A minibinder for a bacterial putative ATP-dependent zinc protease

An arginine, set in a strand between a leucine and a tyrosine, marked the binding site on this target, a bacterial protein containing a putative ATP-dependent zinc protease domain. The binder had 63 residues and two helices. All structures and binding effects here were computed, not measured.

Target: MDRKSKAWRNNAKINIGWREWISFPNYDNFRLKAKIDSGARTSALHATHLQEFEKDGLPWVRFRVYQSREFMYVEKPILRYTTIKNSFGESQMRPLVQMKIKLGNKSWKTDISLTQRSGMAHPMLIGRNTLKKKHMIHPKRSFVLTEKNKQ

Starting binder: QSEELRKLFAPPEKEYRRFLDRYVDGGDLDSPEGKRLAKKFRQYWKDYRKAAQEEFEKQQREQ

Here is the predicted structure of the unmutated complex.
């Protein structure tokens, strides 16, 4: 049988690839490649030019996010700090922010830890706290939910 | 260090998250409720920063 009714299967699961395009609706739908990392609880975003500052007595962070040759500047209040271990076992304290993301046709707010790791082919890792119960990860498909490359 | 700080001074995450959503991102820190909550969370983060400095100094002494 076919896929003629995605609405009929919406009481069921939504397939996603092992990587997807993520966009940020509040930033002109700036988009980047995200790898799904179900082994991580919290999503991570590669940020450069990271500067923590205080605004009205609250902790804030500004940073730059890249995809290929494009970038955006972001300023967000820090929700909390979290500990991330790098590939050498070293612990780093990372600021965590909340951002609205879009995956496929759906948008929601999610917690994102900020990291300055070099060599990331995918600027964002999507942890399981960002995914919804309906999401099923296909290990060999890419960009399953992407609306036919809108750019 | 950050794990111990989280245990000692985790913000009341639900209330702080709502404050950020409505008053900081919503742009209404000048409302009476916005001002009240901002004063509360400024003090919370002041206390957090103090505790973080004390924990850092403690770890330096233990080396």
């Amino acid at each position: 049988m076919d896929r003629k009714s995605k609405a009929w299967r919406n009481n069921a699961k939504i397939n996603i690839g092992w990587r997807e395009w993520i966009s940020f609706p509040n930033y002109d739908n700036f988009r980047l490649k995200a790898k799904i990392d179900s082994g991580a609880r919290t999503s991570a975003l590669h940020a450069t030019h990271l500067q923590e500052f205080e605004k009205d007595g609250l902790p804030w962070v500004r940073f730059r996010v890249y995809q290929s040759r494009e970038f955006m500047y972001v300023e967000k209040p820090i929700l909390r700090y979290t500990t991330i271990k790098n590939s050498f076992g070293e612990s780093q304290m990372r600021p965590l922010v909340q951002m609205k993301i879009k995956l496929g046709n759906k948008s929601w707010k999610t917690d994102i830890s900020l990291t300055q790791r070099s060599g990331m082919a995918h600027p964002m890792l999507i942890g399981r706290n960002t995914l919804k119960k309906k999401h099923m990860i296909h290990p060999k498909r890419s960009f399953v939910l992407t609306e036919k490359n809108k750019q | 260090q950050s794990e111990e700080l989280r245990k000692l001074f985790a913000p009341p995450e639900k209330e702080y998250r709502r404050f950020l959503d409505r008053y900081v991102d919503g742009g209404d820190l000048d409302s009476p409720e916005g001002k009240r909550l901002a004063k509360k969370f400024r003090q919370y983060w002041k206390d957090y920063r103090k505790a973080a400095q004390e924990e850092f100094e403690k770890q330096q002494r233990e080396q």

Every swap was made in the binder, on the best design so far, and was carried forward only where stated.

Step 1. R6E reversed the charge of an arginine lying near the like-charged target R80. The swap likely left complex formation unaffected. The glutamate packed against target T82 and hydrogen-bonded to the T83 backbone, so neither new contacts nor the removal of an apparent repulsion brought a clear gain.

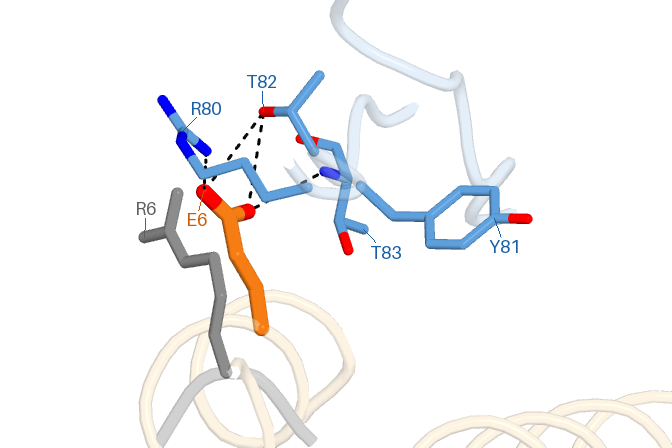
R6E beside target R80, Y81, T82 and T83, with the old side chain gray, the new one orange and the target blue. Each close-up shows one of several predicted models, with close polar atoms joined by dashes; the discussion ignores those that don't recur across predictions.

Step 2. P11G, Y16W and D25W came together. P11 had no lasting contact, Y16 hydrogen-bonded to the target's I78 backbone and rested on L79, and D25 paired with target K76. The variant was predicted to bind about as well as the best design so far. W16 kept the tyrosine's contacts and added target L58 and P59, while W25 traded its salt bridge for packing on target P77. Gains and losses may have cancelled.

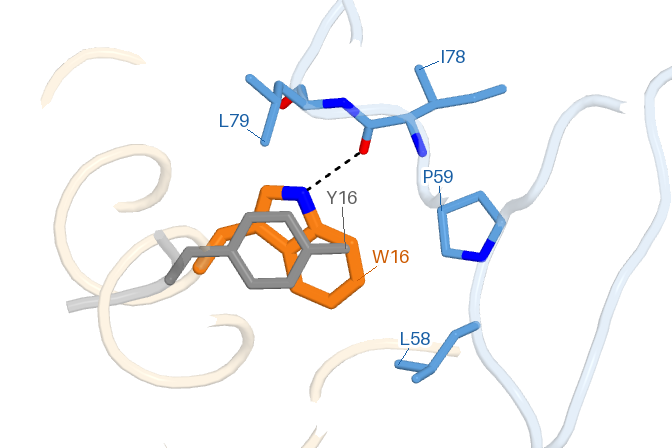
Y16W with target L58, P59, I78 and L79.

Step 3. E13D, Y16M and R49A altered the salt bridge to target R80, the tyrosine at target I78 and L79, and the salt bridge to target E54, respectively. Predicted binding went down. No reliable pose emerged. A shorter acid and the loss of a ring and a charge could each have contributed.

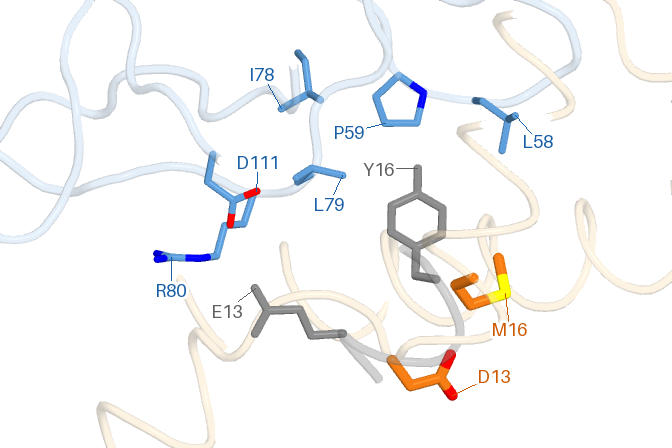
Y16M and E13D with target L58, P59, I78, L79, R80 and D111.

Step 4. Y16M returned with R42L and W45M. R42 had lain against the target's D56 and G57, bonding to the D56 backbone, and W45 had covered target P59 and Y81. The predicted advantage went to the best design so far, by a wide margin. The variant could not be placed with confidence, perhaps because flexible methionines filled in poorly for broad rings.

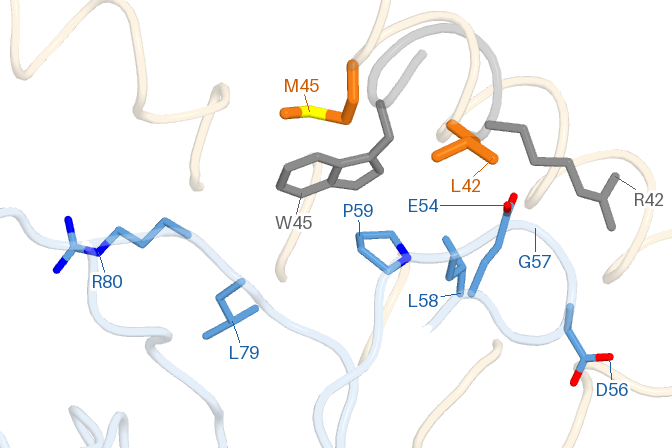
W45M and R42L with target E54, D56 to P59, L79 and R80.

Step 5. P12S and A38R changed residues with no stable target contact, and R49K changed the partner of target E54. Together they likely favored complex formation strongly, and all were carried forward. The pose shifted: R38 met target D56, K49 grazed target Y81, and the binder's W45 spread onto target I78, L79 and R80. S12 made no lasting contact, though replacing a proline may have relaxed the first helix. Better seating of W45 was a plausible reason, but no single swap could be credited.

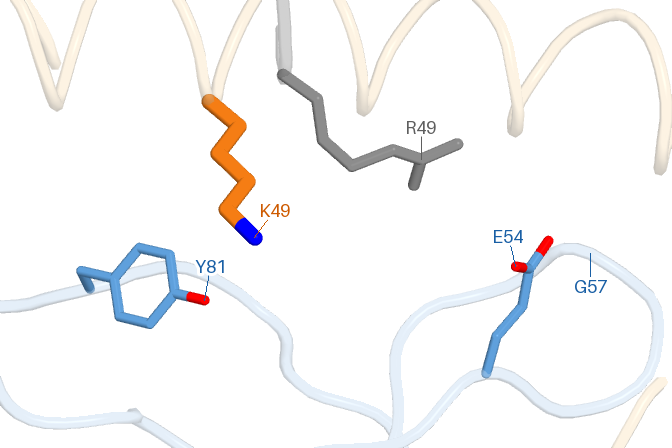
R49K with target E54, G57 and Y81.

Step 6. D21Q, R38W and Q60Y replaced a salt bridge to target K109, the arginine on target D56, and a light touch on target S91. This variant was expected to bind far less avidly than the best design so far. W38 packed on target D56 and L58, but Q21 only brushed K109, Y60 found no steady partner, and W45 left target I78 and R80. Lost charge pairing and looser central packing may both have mattered.

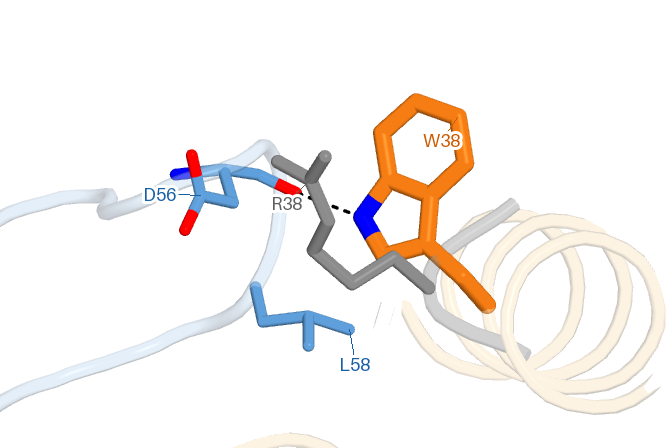
R38W with target D56 and L58.

Step 7. R17Q, L29F and Q60N were combined. R17 had rested on target L79 and paired with D111, L29 had touched target D56, and Q60 had skimmed target S91. Binding went down in the prediction. Q17 kept L79 and reached target Q98, but a neutral amide could not replace the salt bridge. F29 left D56 and W45 left L79, offering other possible causes.

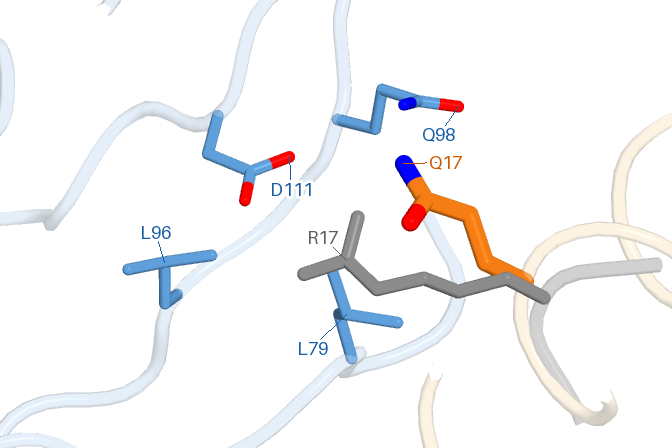
R17Q with target L79, L96, Q98 and D111.

Step 8. E13D, Y16F and R17N changed the first helix's links to target R80, to I78 and L79, and to L79 and D111, respectively. The computed comparison heavily favored the best design so far. No dependable pose was found. Shorter side chains and a missing hydroxyl probably weakened neighboring polar contacts all at once.

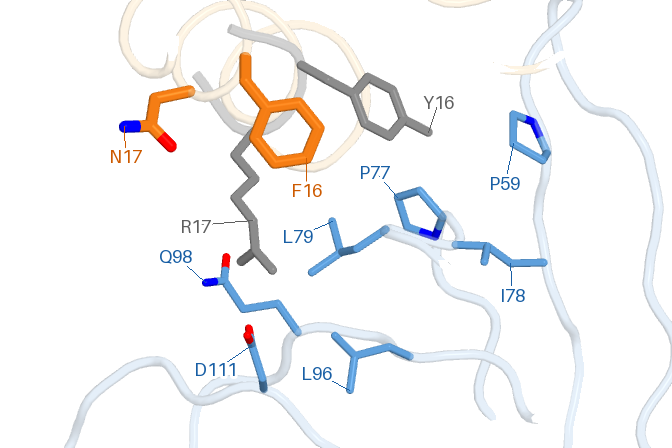
R17N and Y16F, laid onto the earlier design's pose, with target P59, P77 to L79, L96, Q98 and D111.

Step 9. Y48A, Q53N and F56Y fell in the second helix. Y48 had packed on target R80 and bonded to the Y81 backbone, Q53 had grazed target M93, and F56 had nestled among target T83, S91, Q92 and M93. The set likely disfavored complex formation strongly. A48 and N53 lost contact and Y56 only brushed S91, so the loss of aromatic packing was a likely cause.

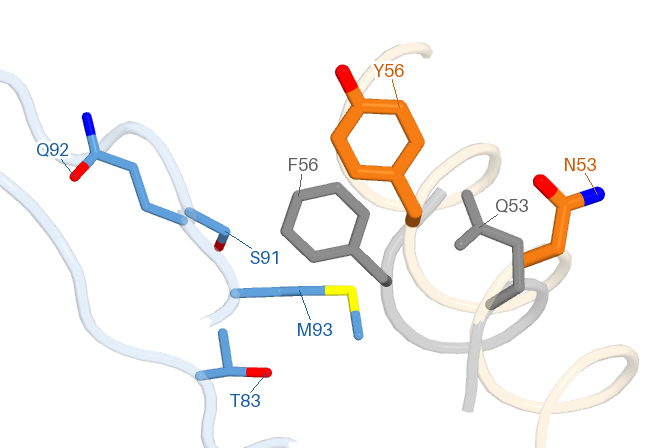
F56Y and Q53N with target T83, S91, Q92 and M93.

Step 10. Y16L, Q53N and F56W altered the tyrosine at target I78 and L79 and the residues facing target M93. The variant was expected to bind much less avidly than the best design so far. L16 lost the hydrogen bond and most of its packing, N53 still grazed M93, and W56 moved to target E90 and S91. Tryptophan may have been too bulky for the phenylalanine's niche.

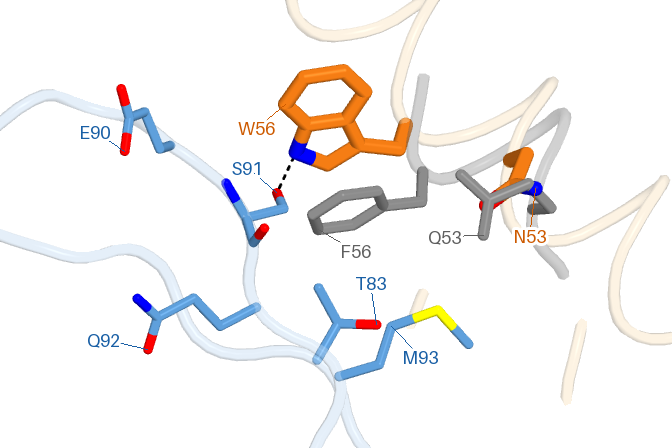
F56W and Q53N with target T83 and E90 to M93.

Step 11. R6A alone trimmed the arginine near target R80. Predicted binding fell sharply. A6 had no steady contact, and the binder's Y48 lost its hold on target R80 and Y81. R6's own contacts did not explain this. Since glutamate was tolerated in the earlier background, a long side chain may have helped indirectly.

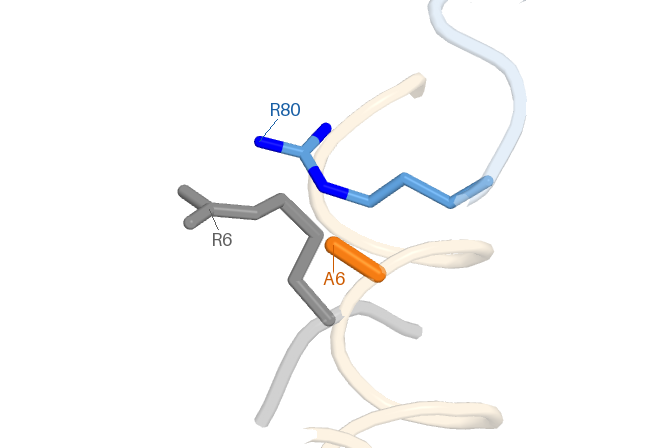
R6A with target R80.

Step 12. Y16H put a smaller, more polar ring in place of the tyrosine at target I78 and L79. The best design so far held a large predicted advantage. H16 still touched L79 but bonded to its backbone instead of I78's, and the binder's R17 stopped packing on L79. With tryptophan having kept the I78 bond in step 2, the position seemed to need a large ring with a well-placed donor.

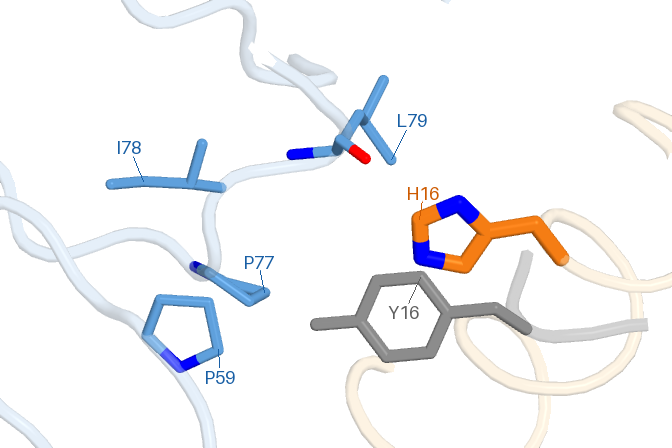
Y16H with target P59, P77, I78 and L79.

Step 13. R6M, F56Y and Q63L replaced the arginine near target R80, the phenylalanine on the target's T83 to M93 patch, and a glutamine skimming target G89 and S91. They likely disfavored complex formation by a large margin. M6 packed on R80, but Y56 and L63 had no lasting contacts, and W45 lost target L79 and R80. As in step 9, the added hydroxyl may have fitted poorly at position 56.

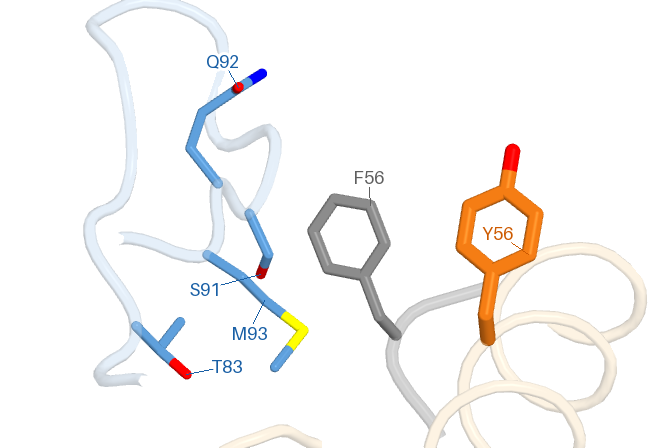
F56Y with target T83, S91, Q92 and M93.

Step 14. F56H alone changed the ring lying on target T83, S91, Q92 and M93. The variant was predicted to bind less avidly than the best design so far. H56 left the patch, and the binder's Y48 came off target R80. This suggested that the patch preferred a nonpolar ring.

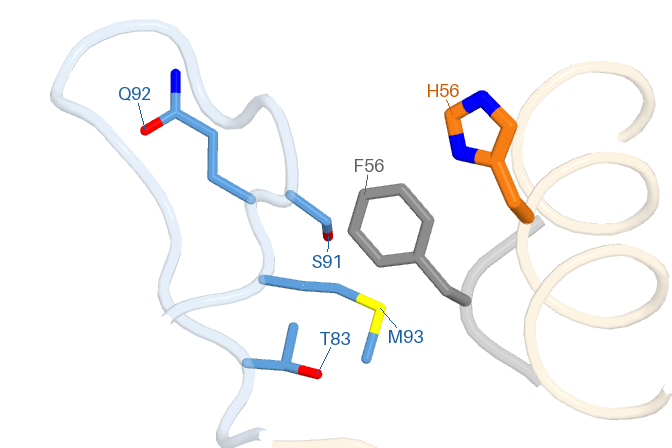
F56H with target T83, S91, Q92 and M93.

Step 15. F41Y added a hydroxyl to a ring that just reached target L58. Modelled binding went down. Y41 touched L58 just as lightly, while the binder's F56 lost target Q92 and M93. The local contacts offered no explanation, though the helix may have shifted.

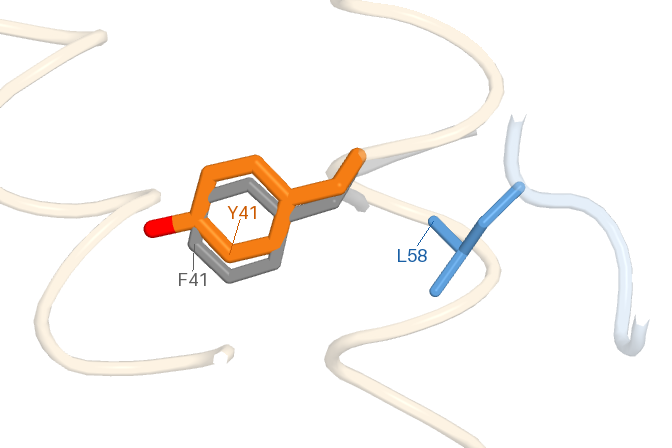
F41Y with target L58.

Step 16. D25E lengthened an acid that had lacked a steady target contact since step 5. The predicted advantage went to the variant, and the swap was carried forward. E25 formed a salt bridge with target K76 and packed on K76 and P77. The extra methylene probably supplied the reach needed in the shifted pose.

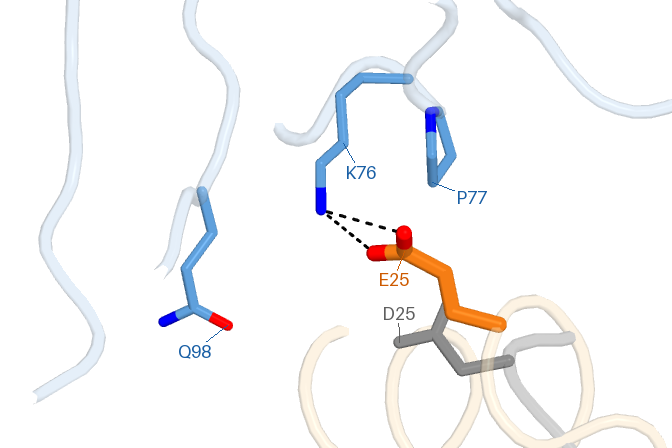
D25E with target K76, P77 and Q98.

Step 17. E13I, Y16M and F56E replaced the acid paired with target R80, the tyrosine at target I78 and L79, and the ring on the target's T83 to M93 patch. The combination likely disfavored complex formation. I13 packed on L79 and R80, M16 kept only L79, and E56 found no steady partner. The new packing apparently could not repay the lost salt bridge, hydrogen bond and ring.

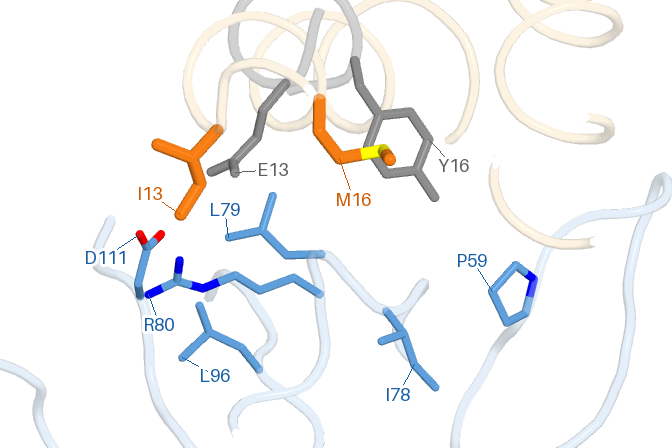
E13I and Y16M with target P59, I78 to R80, L96 and D111.

The best design overall came from step 16 and carried P12S, D25E, A38R and R49K. It was predicted to bind far better than the start, with a confidently modelled interface.

Final binder: QSEELRKLFAPSEKEYRRFLDRYVEGGDLDSPEGKRLRKKFRQYWKDYKKAAQEEFEKQQREQ

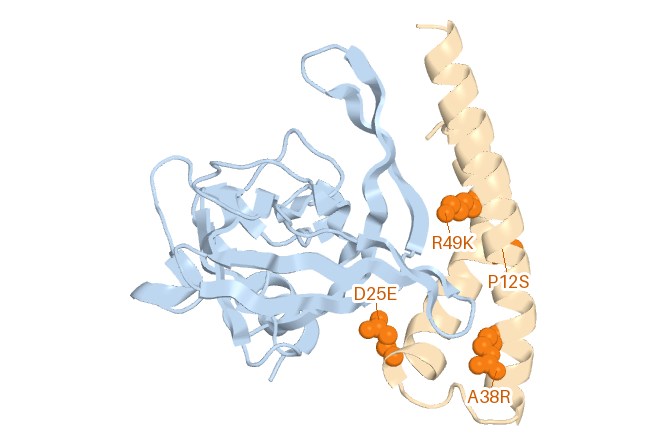
The final complex, with the target pale blue, the binder pale orange and side chains that differ from the start as orange spheres.

The predictions favored aromatic side chains along the target's P77 to Y81 stretch: a large hydrogen-bonding ring at binder position 16, with W45 and Y48 from the second helix. They also favored phenylalanine at 56 against target T83 and S91 to M93. Around this core, the best design paired binder E13 with target R80, R17 with D111, D21 with K109, E25 with K76 and R38 with D56, although only glutamate at 25 was tested alone. The clearest swaps to avoid were histidine at 16 or 56, tyrosine at 41 and alanine at 6, despite R6's like-charged neighbor on the target. Shrinking the central rings, or shortening or neutralizing the paired charges, generally fared poorly too, but that evidence came from combined swaps.